User: What surface of the target does this nanobody cover? The target is invertebrate-type lysozyme 3 from Caenorhabditis elegans.

Target sequence: DCLHCICMRESGCKPIGCNMDVGSLSCGYYQIKLPYYEDCGQPTKKSGETTEAAWKRCANDLSCATTCVENYYNRYKSQCAGTGQGACEVMARNHNGGPQGCKHSGTLGYWNGIKSCCGCS

Starting nanobody: QVQLVESGGGLVQAGGSLRLSCAASGFDSSRYIVAWFRRAPGKEREFVAAIAGRSSVTFYTDSVKGRFTISRDHAKNTVSLQMNSLRPEDTAVYYCATGLYGKGYLYWGQGTRVTVSA

Backbone model:
């Protein structure tokens, strides 16, 4: 399963909290960063809640984080049209490299790891 | 194609100020984390400051807190670094970067040189 393999690669599929790295914070099961959460539609965000609090809570809840990864894939997959990449490759590479990750050779190593885990395309 | 172009570097006396700009093209910078790094002669590149997402959450390395301010002009798709109270140890080539994955950044500018004289 593509999502499971991404979850395993990012955190061992566990709610590992937030980790600061090179000017950014990555949180939870899928190691989601703030702009990613903003782009995925901010699932479960409550009225009056800050985006930062909602992001951290969502990233550490498997159901919410999974919805966010799926939404992010759907939001940016059209930028990968014409590349011949399958859904899992698009999902993994854009998860790794942002909205245009599928076009950057720097995401290929990440994708190769996911492909080996699930045999997906 | 994602491009980043730095400008605003130059020679300045200690205690002075400079404002660096990072012009982004080929992407909406508010959808990314955009960071400034610097490399002093003979040293490794180090993180300086970052601005994240549409919420514009900022992060700074300890040595620049209170002196440097990172900001974004969404209309111009530009990220700026206002550097005040400059010291000789701030002398470096400054780079902007984006497209963070894992612990690295995918897209880098060519850099702009800042020299702070005593």
């Amino acid at each position: 399963d593509c999502l499971h393999c991404i979850c395993m690669r990012e955190s061992g599929c566990k709610p590992i909290g937030c980790n600061m790295d090179v000017g950014s914070l990555s949180c939870g099961y899928y190691q989601i960063k703030l702009p990613y959460y903003e782009d995925c539609g901010q699932p479960t965000k409550k009225s009056g809640e800050t985006t930062e609090a909602a992001w951290k809570r969502c990233a550490n809840d498997l159901s919410c984080a999974t919805t966010c990864v799926e939404n992010y894939y759907n939001r940016y997959k059209s930028q990968c049209a014409g590349t011949g990449q399958g859904a899992c490759e698009v999902m993994a590479r854009n998860h790794n490299g942002g909205p245009q990750g599928c076009k950057h050779s720097g995401t290929l190593g990440y994708w190769n790891g996911i492909k080996s885990c699930c045999g997906c395309s | 194609q994602v491009q980043l172009v730095e400008s605003g570097g130059g020679l300045v006396q200690a205690g002075g100020s400079l404002r660096l700009s990072c012009a982004a093209s080929g992407f909406d910078s508010s959808r990314y984390i955009v960071a400034w790094f610097r490399r002093a002669p003979g040293k490794e590149r180090e993180f300086v400051a970052a601005i994240a997402g549409r919420s514009s959450v900022t992060f700074y390395t300890d040595s620049v807190k209170g002196r440097f301010t990172i900001s974004r002009d969404h209309a111009k798709n530009t990220v700026s670094l206002q550097m005040n109270s400059l010291r000789p140890e701030d002398t470096a080539v400054y780079y902007c970067a984006t497209g963070l994955y894992g612990k690295g950044y995918l897209y880098w500018g060519q850099g702009t040189r800042v020299t702070v004289s005593a």

Advisor: It covers the target's strands and loop around V22, a helix carrying L34, P35, E38 and D39, and the stretch from N96 to H104. Numbering is sequential along each chain, with no antibody scheme. Every structure and outcome here is computed rather than measured. Each variant is compared with the reference, meaning the best design so far.

User: What does the swap F27Q do in the binder's CDR1?

Advisor: F27 only grazes target Q100. The swap is predicted to be harmless, and the reference stays. Q27 has no lasting partner, and nearby binder G26 loses its backbone hydrogen bond to Q100 while other contacts form elsewhere. This ring probably contributes little to the interface.

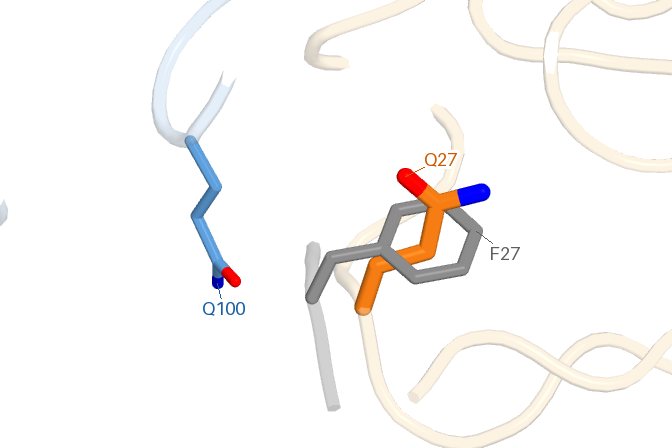
F27Q near target Q100, with the old side chain gray, the new one orange and target residues blue. In every panel, a dashed line is a polar contact in that particular model; some don't hold up in repeat predictions, and the text doesn't count them.

User: How about S55L, in CDR2?

Advisor: S55 hydrogen-bonds to target E38 through both backbone and side chain. Leucine brings a large predicted loss and is dropped. No reliable pose emerges, so the cause is an inference: leucine may be too bulky where the backbone approaches the helix.

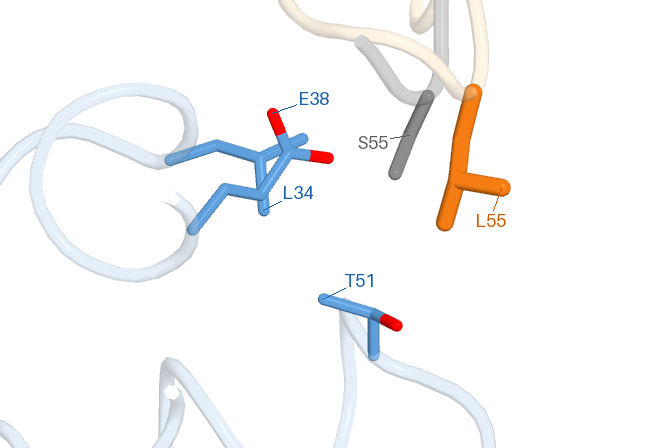
S55L with target L34, E38 and T51.

User: And Y32F, in CDR1?

Advisor: Y32 rests against target P99. Removing its hydroxyl is computed to be neutral, so tyrosine stays. Phenylalanine still meets P99, suggesting that the ring supplies this contact. Elsewhere, contacts with target T51 and E52 appear and framework contacts with V22 disappear.

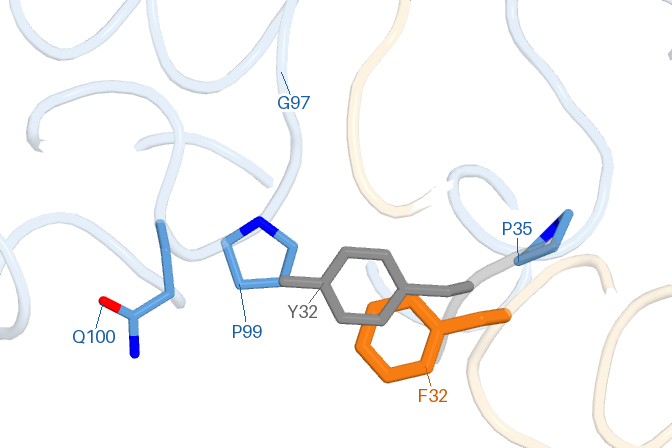
Y32F with target P35, G97, P99 and Q100.

User: What happens with S55K?

Advisor: This replaces the serine bonded to target E38 with a positive side chain. It is strongly disfavored by the calculation and discarded. The binder cannot be placed reliably; any attraction to the glutamate apparently fails to make up for lysine's length.

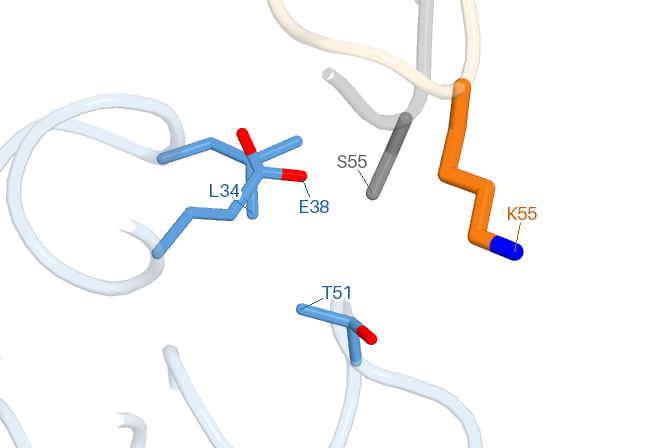
S55K with target L34, E38 and T51.

User: And S55Q?

Advisor: Serine's hydroxyl, which bonds to target E38, gives way to an amide. The variant is predicted to bind far worse, and serine remains. Again there is no dependable pose. Nonpolar, charged and polar replacements all suffer, which points to their size.

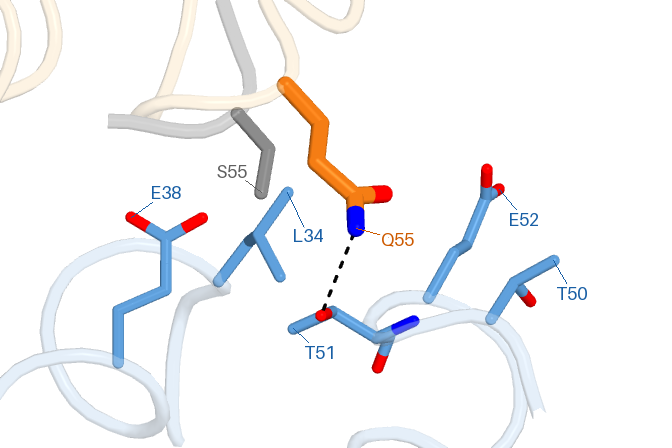
S55Q with target L34, E38, T50, T51 and E52.

User: What does K103R do in CDR3?

Advisor: K103 lies against target D21. Arginine gives a predicted gain, and this variant becomes the reference. R103 also lies against D21, and binder Y101 picks up target G106. Arginine's broad, flat tip might settle the loop differently, but no new salt bridge explains the gain.

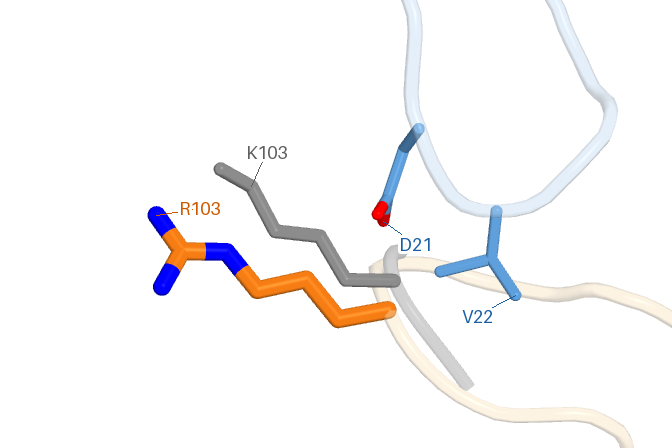
K103R with target D21 and V22.

User: What about L100F, Y101G and L106P together?

Advisor: In CDR3, L100 touches target S24 and K33, while Y101 touches target N96 and G106. L106 meets target G97, H104 and G106, with a backbone hydrogen bond to H104. The combination is computed to be neutral and is not kept.

The pose shifts. F100 covers target G97, G98 and P99, G101 bonds backbone to backbone with target H95, and P106 makes only glancing contact. New interactions may offset lost ones, but no swap can be judged separately.

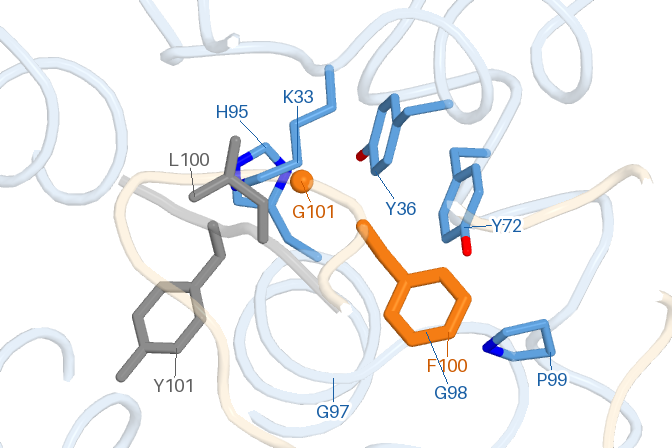
L100F and Y101G, with the old binder laid onto the new pose, near target K33, H95, G97, G98 and P99.

User: How does V57Y fare in CDR2?

Advisor: V57 sits against target L34 and E52. Tyrosine is computed to be unfavorable, so valine stays. Y57 keeps both partners and adds a hydrogen bond to E52, while contacts rearrange elsewhere, with binder F47 leaving target V22. Accommodating the ring may cost more than an added hydrogen bond returns.

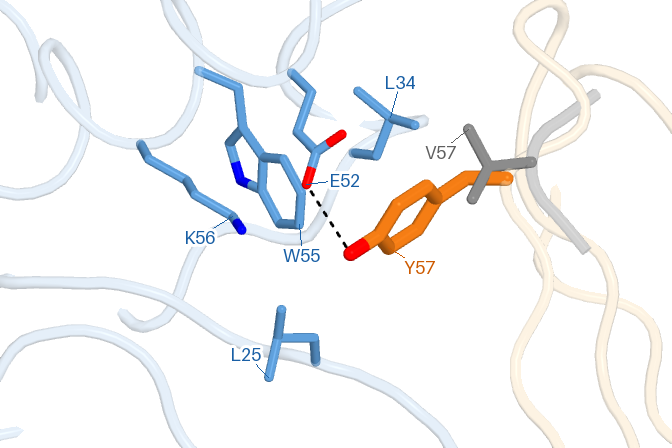
V57Y with target L25, L34, E52, W55 and K56.

User: And F59Y, also in CDR2?

Advisor: F59 leans on target M20. The swap is predicted to be helpful and joins K103R in the reference. Y59 keeps M20 and also reaches target G23, while binder Y101 loses target G106. The hydroxyl forms no evident hydrogen bond, so a closer fit against this strand and loop is a plausible reason.

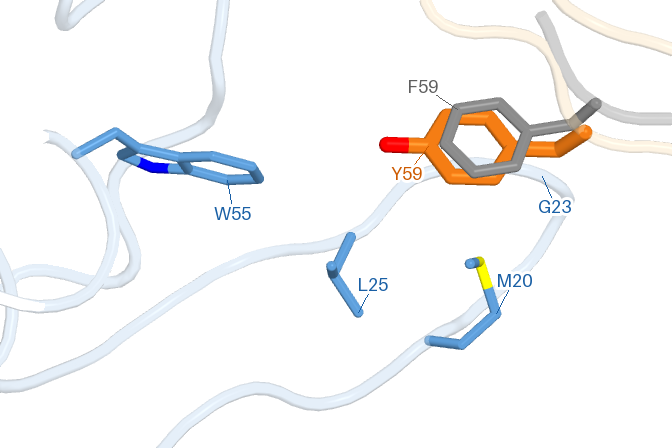
F59Y with target M20, G23, L25 and W55.

User: What about R103P?

Advisor: In this reference, R103 merely brushes target D21. The calculation is indifferent to the swap, and arginine stays. P103 lightly touches target V22 and N96. A positive charge here therefore seems dispensable, which cautions against explaining the earlier arginine gain by charge.

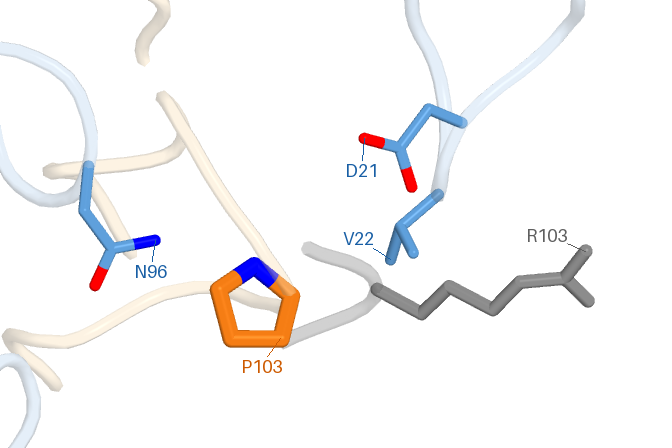
R103P with target D21, V22 and N96.

User: What if S55A, Y101G and R103P come together?

Advisor: S55 hydrogen-bonds to target E38, Y101 rests on target N96, and R103 grazes target D21. This variant is favored by the calculation, and all three swaps enter the reference.

A55 retains the backbone bond to E38 and touches target T51, while G101 and P103 skim the region around target N96 and G97. Binder R31 gains a hydrogen bond to target Y76, though some other contacts go. Alanine's fit suggests that position 55 needs smallness more than a hydroxyl. R103P alone is neutral, but the gain cannot be assigned to any single swap.

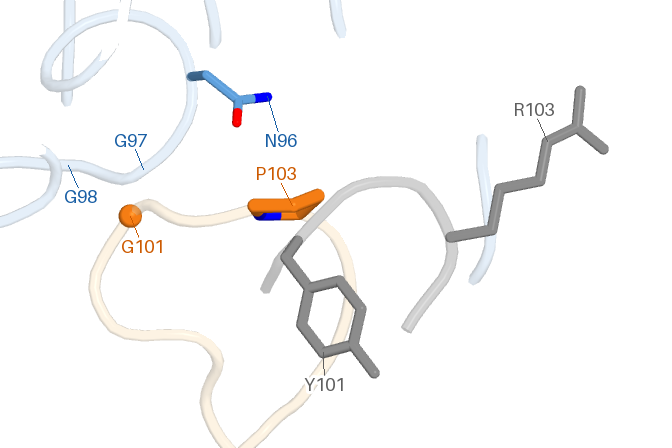
Y101G and R103P, with the old binder laid onto the new pose, near target N96, G97 and G98.

User: What does L106A do?

Advisor: In the current reference, this CDR3 leucine has no persistent target contact. The alanine variant is predicted to bind better and becomes the reference. A106 has no persistent contact either, so the contacts leave this gain unexplained.

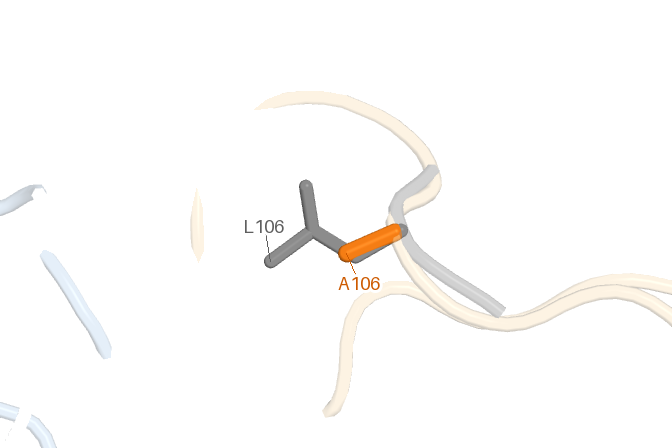
L106A, with no target residue close enough to draw.

User: And V57H?

Advisor: V57 still touches target L34 and E52. Histidine is predicted to be very harmful and is dropped. There is no trustworthy pose to inspect. Taken with tyrosine, it suggests that rings suit this spot less well than compact, nonpolar valine.

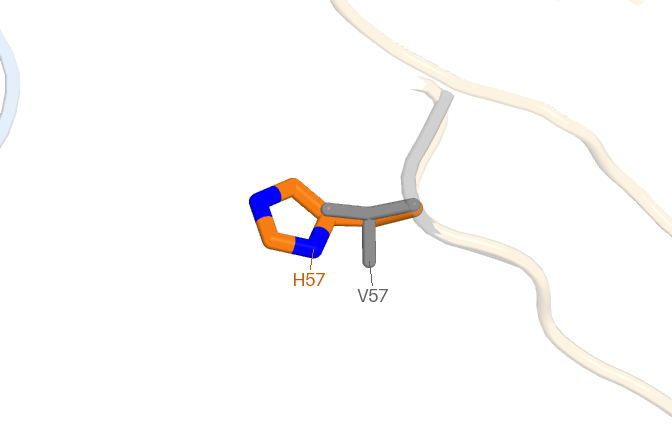
V57H, with the old binder laid onto the new pose and no target residue close enough to draw.

User: How about R31Y, in CDR1?

Advisor: R31 forms a salt bridge with target D39 but sits near the like charge of target R75. The prediction is essentially unchanged, and arginine stays. Y31 only brushes target P35, D39 and R75, while binder R54 gains a salt bridge with target E38. That bridge and reduced repulsion may balance the loss.

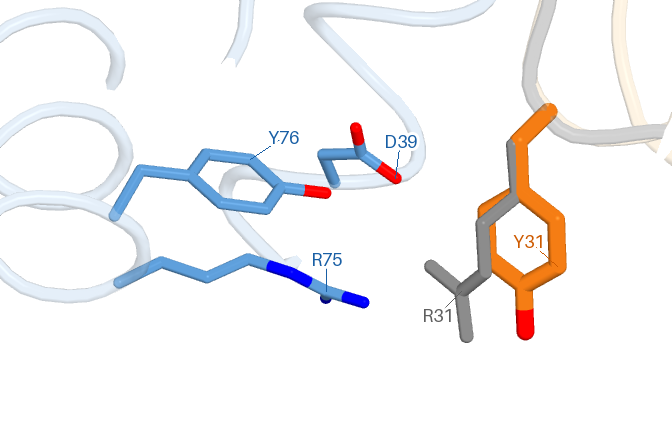
R31Y with target D39, R75 and Y76.

User: What about A52V, A55V and G101T together?

Advisor: A52 touches target P35, A55 meets target E38 and T51, and G101 skims target N96 through G98. The result is a large predicted loss, so the reference stands. No pose is reliable. Each swap adds a branched side chain, making crowding plausible, although none can be blamed individually.

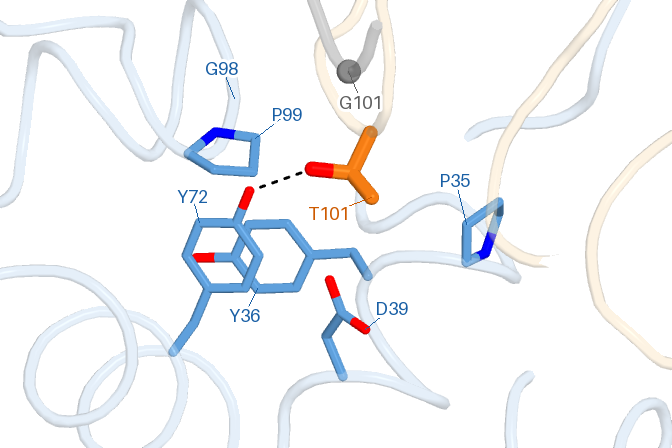
G101T with target P35, Y36, D39, Y72, G98 and P99.

User: Which design comes out best overall?

Advisor: The reference reached with L106A, which differs from the start by S55A, F59Y, Y101G, K103P and L106A. It is predicted to bind far better than the starting nanobody, with a confidently modelled interface.

Final sequence: QVQLVESGGGLVQAGGSLRLSCAASGFDSSRYIVAWFRRAPGKEREFVAAIAGRASVTYYTDSVKGRFTISRDHAKNTVSLQMNSLRPEDTAVYYCATGLGGPGYAYWGQGTRVTVSA

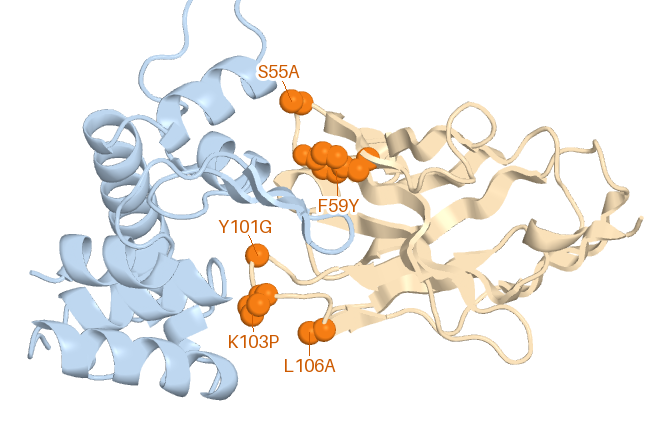
The final complex, with the target pale blue, the binder pale orange and side chains that differ from the start as orange spheres.

User: What does this target want from a binder?

Advisor: The predictions favor compact residues against the helix running from target L34 to D39. Binder I33 and A52 meet P35, V57 meets L34, and the backbones of R54 and A55 bond to E38.

They also favor aromatic cover on either side. Binder F37, F47 and Y105 surround target V22, with Y105 bonding to its backbone. Tyrosine at 59 is preferred to phenylalanine beside target M20, while either ring at 32 serves against target P99.

Positive charge at binder 31 or 103 appears optional, and alanine is preferred to leucine at 106 in this setting. The predictions argue against large side chains at 55, rings at 57, and enlarging 52, 55 and 101 together.